Nanobody design against a WYL domain-containing protein

The target is a WYL domain-containing protein from Ohtaekwangia, and the sequence used may cover just one of its domains. The site lies almost entirely on strands and mixes aromatic, aliphatic and polar side chains.

Target sequence: MMTFHEKLSILNIMKEARQSIELTYNKRQVVQKCQIVQVINNEYIIIRQRKSFFSNVRAFLSIDAVDDIKID

Starting nanobody (VHH): QVQLQESGGGLVQPGGSLRLSCAASGFTVSTYAMGWFRQAPGKEREFVAASISSLGYTNYADSVKGRFTISTDNAKNTVYLQMNSLNSGDTAVYYCAARKISPPFFDFDVDYDYWGQGTQVTVSS

The predicted pose of the binder on its target:
Amino acid sequence: MMTFHEKLSILNIMKEARQSIELTYNKRQVVQKCQIVQVINNEYIIIRQRKSFFSNVRAFLSIDAVDDIKID
Amino acid sequence: QVQLQESGGGLVQPGGSLRLSCAASGFTVSTYAMGWFRQAPGKEREFVAASISSLGYTNYADSVKGRFTISTDNAKNTVYLQMNSLNSGDTAVYYCAARKISPPFFDFDVDYDYWGQGTQVTVSS
């Protein structure tokens, strides 16, 4: 289980590397093929997620609710 | 009690410019995600631009990047859309939209709670 500081550190590293990742959010929600766009106040992230061949979406998420981070 | 009122629409020649305004009441625009959408007759409403001013974030549809700019005047509680290099494909009713920033917010392109009544923009020669 990751501590909050471990999550924050990993998310910042993934942002700087522009790494495509998969997040588990609120225990069950899998957010695939996303890149971290911004880390805000050490509390929130903005991500860009590829939904299809032609579609990207932006989302605003709480870091505290991120449960797992995997490299795609 | 939340209200959005668009203004600034009108008739403009191709290549021209126009600035739309969205005056908000019942909330502070800096604590909301603010968006612009448009709908041409017989077409679905499409995303144009969004801003989350408290987070320093903006996003634009590919069709308007480099031509349109979203901005915010917090003192007037108003959001603007500066439209440059207009062409006939920009003819539409333009709508302002708002959603309180509360995570998770999974789709900035569609998922808004409050909408204005729209302002007509017509680009014709």

All structures and binding effects here are computed, so experiments might show something different. Numbering runs sequentially along each chain, not by an antibody scheme.

In the starting model, the binder's CDR3 lies along the target strand from V57 to S62, with backbone hydrogen bonds from binder F105 to target F60 and from binder F108 to target R58. The same loop reaches target Y25, Q29 and Y44, while CDR2 meets target I40, I46, R58 and F60. Each round changes the current lead, which at first is the starting design, and is judged against it.

Round 1. P103M is computed to be unfavorable. In the lead, this CDR3 proline nestles against target Y44, F60, L61 and S62, whereas the methionine variant cannot be placed reliably on the target. Methionine is also nonpolar, but it is long and flexible, and probably replaces neither the compact shape of the ring nor its restraint on the backbone.

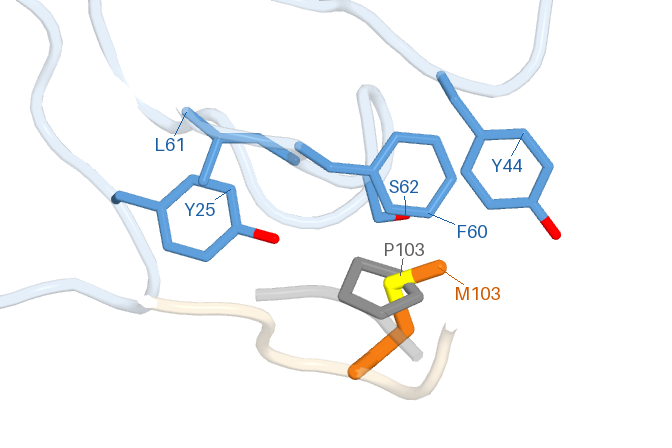
Binder change P103M, laid onto the earlier design's pose, with the old side chain in gray, the new one in orange and target Y25, Y44, F60, L61 and S62 in blue. Dashes in these pictures mark polar contacts in a single prediction; the text counts only contacts that most of the models share.

Round 2. F108A gives a predicted loss. Besides its backbone bond, binder F108 rests against target R58, A59 and F60. Alanine could in principle keep that bond, yet the variant has no dependable pose, which suggests that the ring's packing matters too.

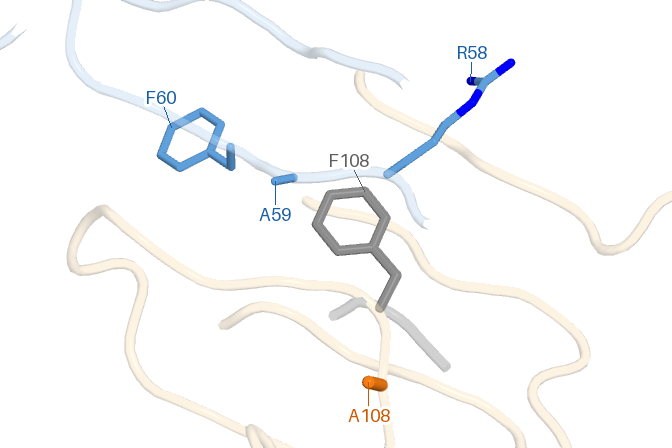
Binder change F108A with target R58, A59 and F60.

Round 3. With S102H+P104F, predicted affinity falls. Binder S102 has no consistent target contact, while P104 leans on target Y25. A phenylalanine might stack with that tyrosine, but no clear binding mode emerges. Losing the proline may loosen CDR3, although this round cannot separate the two changes.

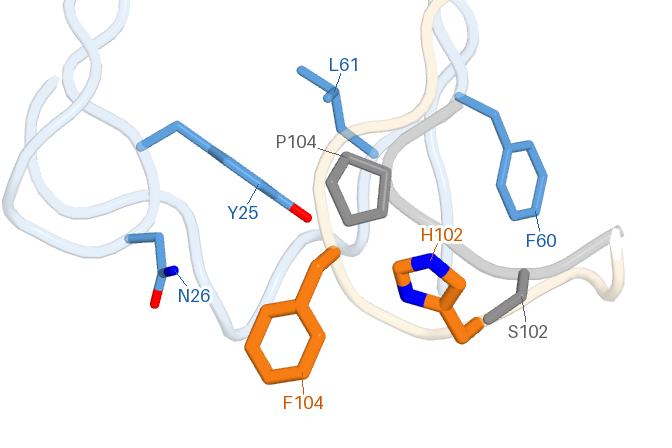
Binder changes S102H+P104F with target Y25, N26, F60 and L61.

Round 4. The P103Y variant is a poorer predicted binder. The proline's contacts around target Y44 and F60 give way to an uncertain pose. Aromatic neighbors do not guarantee room for another ring, and tyrosine also gives up proline's backbone constraint.

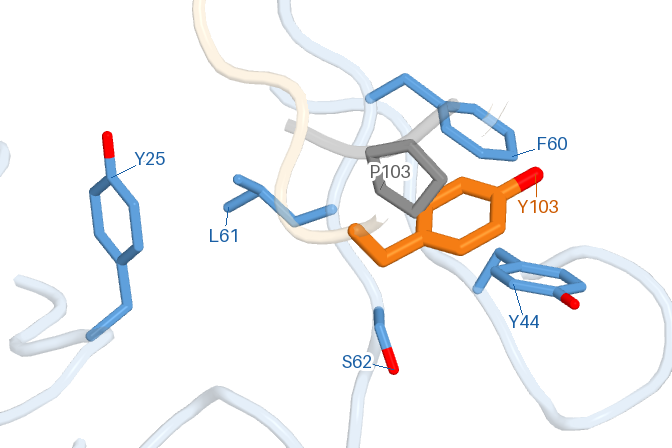
Binder change P103Y with target Y25, Y44, F60, L61 and S62.

Round 5. F106Y is computed to be unfavorable. Binder F106 in CDR3 lies against target Q29 and L61, and adding only a hydroxyl leaves the complex poorly defined. One possibility is that this polar group would be crowded, or shielded from water without a hydrogen-bond partner.

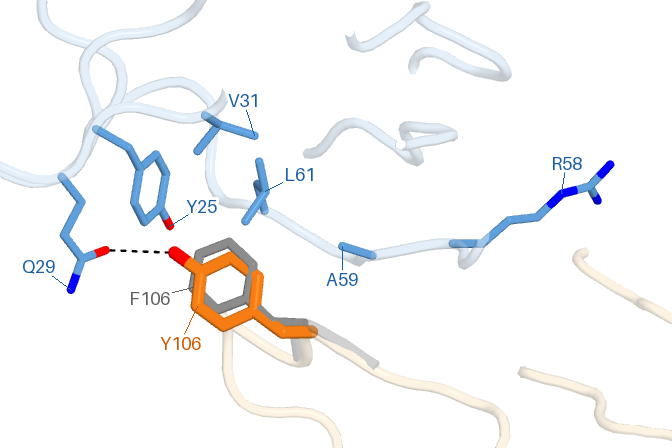
Binder change F106Y with target Y25, Q29, V31, R58, A59 and L61.

Round 6. F108W brings a large predicted loss. The phenylalanine fits along target R58, A59 and F60, but the tryptophan variant finds no convincing placement. The larger indole may keep the backbones from pairing. Together with round 2, this points to a position that is sensitive to size in both directions.

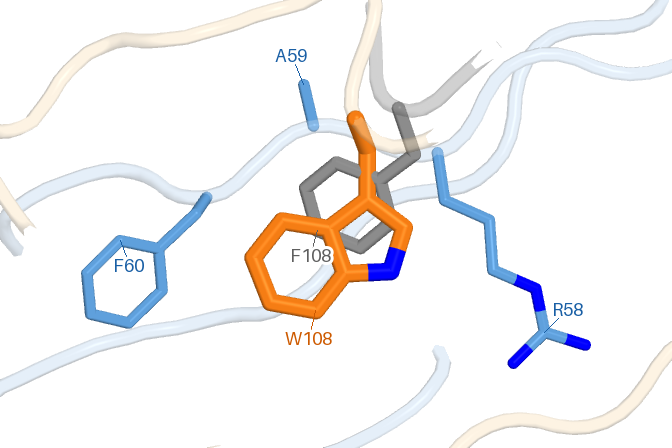
Binder change F108W with target R58, A59 and F60.

Round 7. Predicted affinity falls sharply with S102G. The binder's serine has no steady partner on the target and the variant's pose is unresolved, so contacts do not explain the result. Glycine's extra backbone freedom could disorder CDR3 just ahead of P103 and P104.

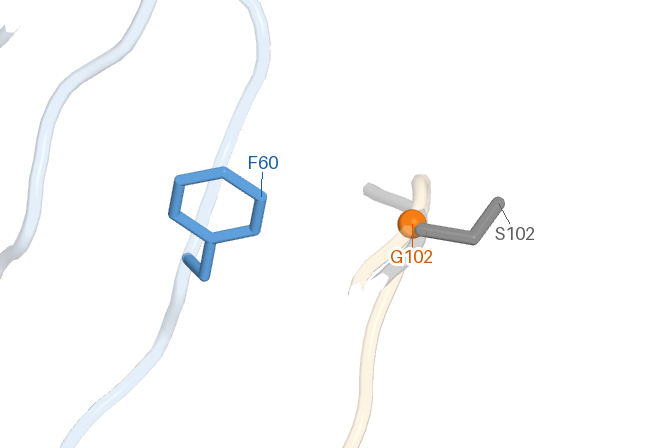
Binder change S102G, laid onto the earlier design's pose, with target F60.

Round 8. P103A+P104F is computed to be strongly unfavorable. It removes both the proline beside target Y44, F60, L61 and S62 and the one on target Y25, and no reliable complex remains. Packing and loop stiffness may both suffer, though the share of each change is unknown.

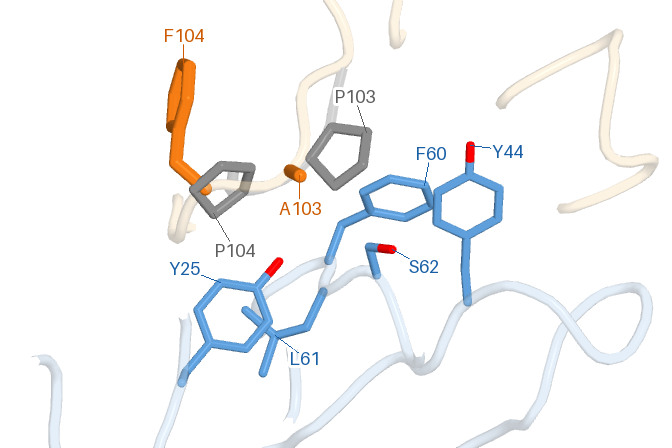
Binder changes P103A+P104F with target Y25, Y44, F60, L61 and S62.

Round 9. D107L+F108R makes a much poorer predicted binder. In the lead, D107 touches target V57 and F108 follows the strand from R58 to F60; the variant has no settled position. Leucine might suit a valine neighbor, but arginine trades an aromatic ring for a positive charge near target R58. Repulsion is plausible, although either change could be responsible.

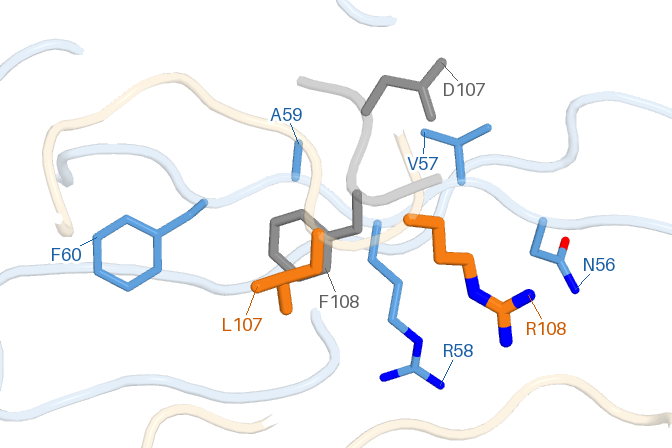
Binder changes D107L+F108R with target N56, V57, R58, A59 and F60.

Round 10. L55A+Y57N, in CDR2, gives a large predicted loss. Binder L55 covers target I40 and F60, while Y57 lies on target I46 and hydrogen-bonds to R58. With both side chains shortened, the binder's placement becomes doubtful, perhaps because too little nonpolar surface remains to cover this patch.

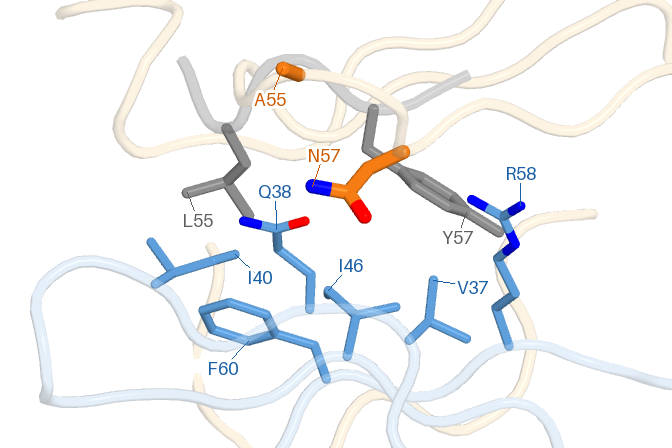
Binder changes L55A+Y57N with target V37, Q38, I40, I46, R58 and F60.

Round 11. With F105H+F106I, predicted affinity falls steeply. Binder F105 pairs through its backbone with target F60, and F106 meets target Q29 and L61. The variant gives no trustworthy model of these contacts. Greater polarity at 105, loss of the flat ring at 106, or both could be the cause.

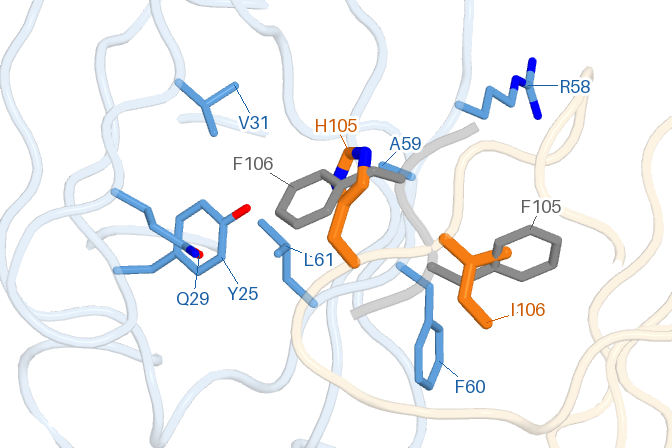
Binder changes F105H+F106I with target residues including Y25, Q29, F60 and L61.

Round 12. S102D+P103A is computed to be unfavorable. Aspartate adds charge at a binder position with no regular contact, and alanine removes the ring that sits by target Y44, F60, L61 and S62. The resulting pose is uncertain. The loss agrees with the earlier replacements of P103, but the aspartate's part is not isolated.

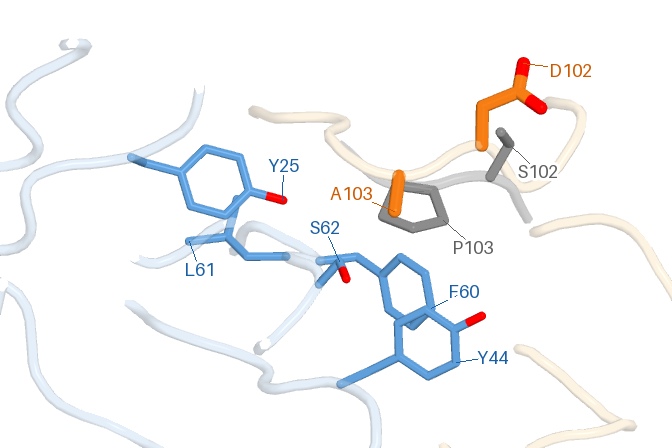
Binder changes S102D+P103A with target Y25, Y44, F60, L61 and S62.

Round 13. Y57L yields a far poorer predicted binder. The CDR2 tyrosine offers a ring to target I46 and a hydrogen bond to target R58, and without it the binder is not placed with confidence. Leucine is hydrophobic, so the missing feature is probably the ring's shape and reach, the hydroxyl, or both.

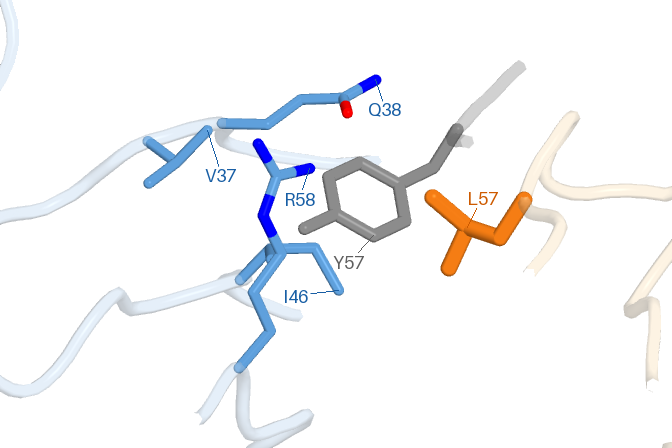
Binder change Y57L with target V37, Q38, I46 and R58.

Round 14. P103F produces a large predicted loss. Again, no well-defined interface replaces the proline's fit against target Y44, F60, L61 and S62. Since phenylalanine lacks a hydroxyl, that group is unlikely to explain round 4; excess bulk or lost rigidity fits both results.

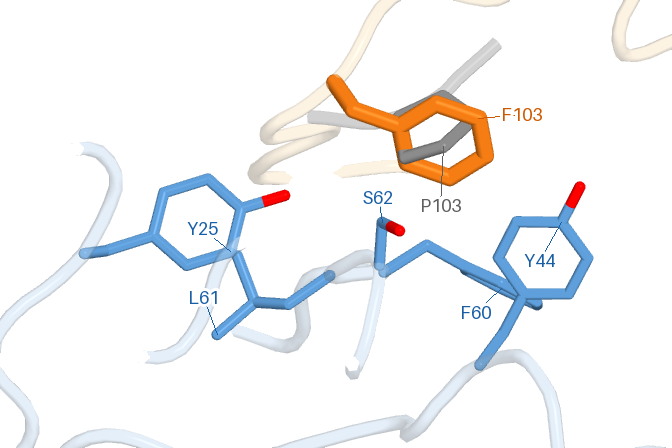
Binder change P103F with target Y25, Y44, F60, L61 and S62.

Round 15. F105I is computed to be favorable. Binder I105 keeps the backbone hydrogen bond to target F60 and also packs against that residue, which F105 does not. Isoleucine is beta-branched and favors an extended backbone, which may suit pairing with a strand. Elsewhere, binder L55 gains contact with target Y44, while binder F108 loses its packing with target A59 and F60. This variant becomes the current lead.

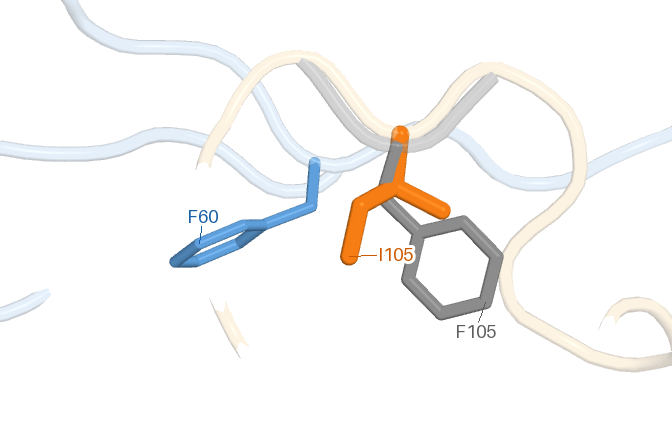
Binder change F105I with target F60.

Round 16. S102H leaves predicted affinity essentially unchanged. Neither serine nor histidine engages the target consistently from this CDR3 position. That tolerance hints that P104F drives the loss in round 3, although the lead differs there. The current lead keeps S102.

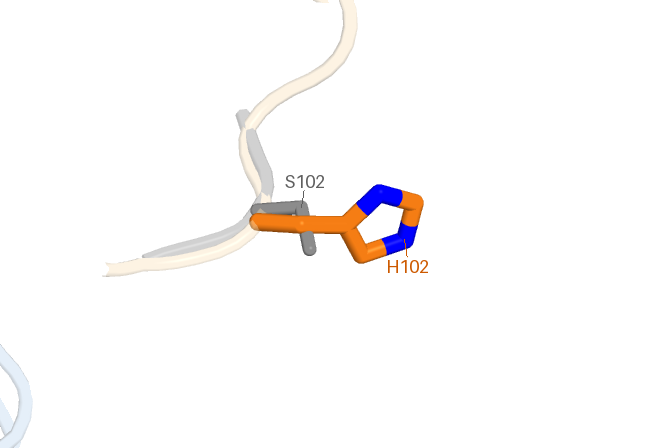
Binder change S102H, with no target residue near enough to be drawn.

Round 17. Predicted affinity falls sharply with P103A. The lead's proline still contacts target Y44, F60, L61 and S62, and the alanine variant lacks a credible pose. A small replacement now loses as the large ones do, so crowding alone is an unlikely explanation. Proline's own shape or backbone constraint appears to matter.

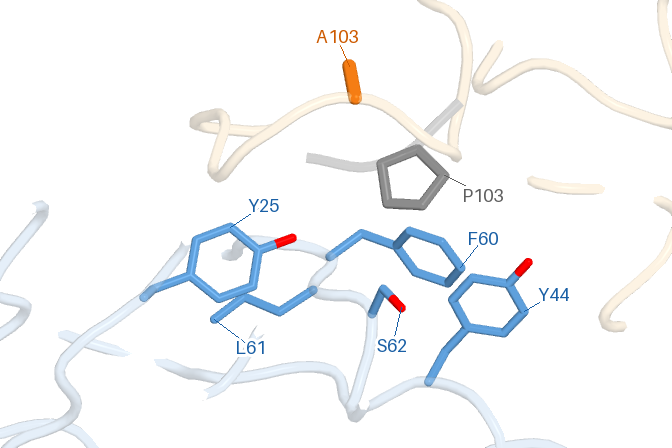
Binder change P103A with target Y25, Y44, F60, L61 and S62.

Round 18. I101P+S102H brings a large predicted gain. Binder I101, which meets target F60 in the starting model, has no steady contact in the current lead. P101 only grazes F60, and H102 has no regular partner, so direct contacts explain little. Further along the loop, however, binder F108 regains target F60 and reaches target I46, suggesting a better-seated CDR3. Because S102H alone is neutral on the same lead, the gain probably comes from the proline shaping the loop, alone or together with histidine. Both changes join the current lead.

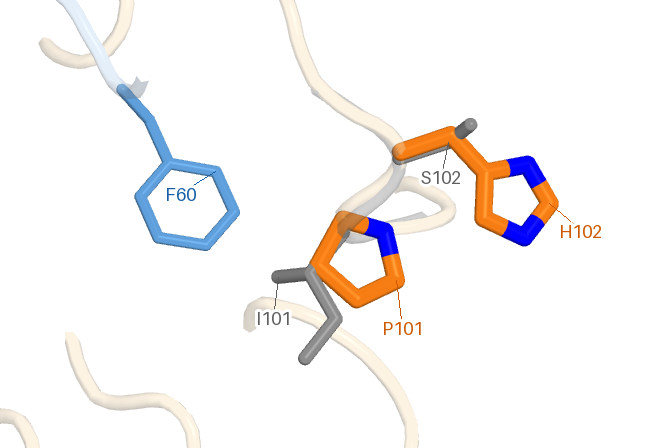
Binder changes I101P+S102H with target F60.

Round 19. P103A, made on the new lead, is computed to be strongly unfavorable. The packing against target Y44, F60, L61 and S62 once more gives way to an unreliable pose. The binder's proline at 101 apparently cannot stand in for the one at 103, which is retained.

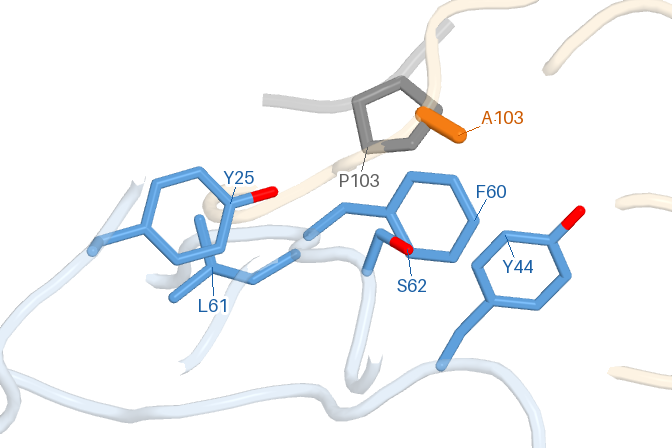
Binder change P103A, laid onto the earlier design's pose, with target Y25, Y44, F60, L61 and S62.

The best design is the lead from round 18, carrying I101P+S102H+F105I. It is a far better predicted binder than the start, and its interface is modelled with confidence.

Final sequence: QVQLQESGGGLVQPGGSLRLSCAASGFTVSTYAMGWFRQAPGKEREFVAASISSLGYTNYADSVKGRFTISTDNAKNTVYLQMNSLNSGDTAVYYCAARKPHPPIFDFDVDYDYWGQGTQVTVSS

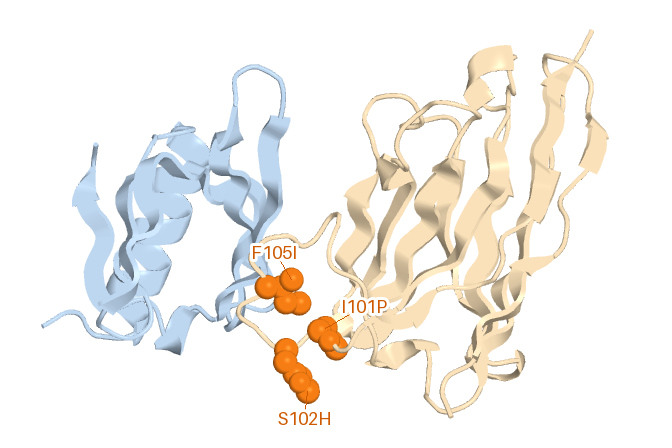
The whole final complex, with the target in pale blue, the binder in pale orange and the side chains that differ from the start as orange spheres.

The predictions favor a conformationally restrained CDR3 whose backbone pairs with target R58 and F60 through binder positions 108 and 105. Isoleucine is preferred to phenylalanine at 105, where it adds packing on target F60. Phenylalanine is the best residue tried at 108, against target I46, R58 and F60, and at 106, against target Q29 and L61. Binder P103, set against target Y44, F60, L61 and S62, outperforms every replacement tried, and P104 on target Y25 appears worth keeping. Proline at 101, tested only alongside H102, is favored despite making little contact.

In CDR2, the predictions favor keeping substantial nonpolar and aromatic side chains. In the final model, binder L55 covers target Y44 and F60, and binder Y57 covers target I40 and I46, though without its earlier hydrogen bond. Binder I52 also meets target F60, and binder N59 and D109 rest against target R58, but these positions are untested.

The binder changes to avoid, according to the predictions, are replacing P103, putting glycine at 102, adding a hydroxyl to F106, shrinking or enlarging F108, and removing the ring of Y57. On this target, close fit and loop shape appear to count for more than added bulk.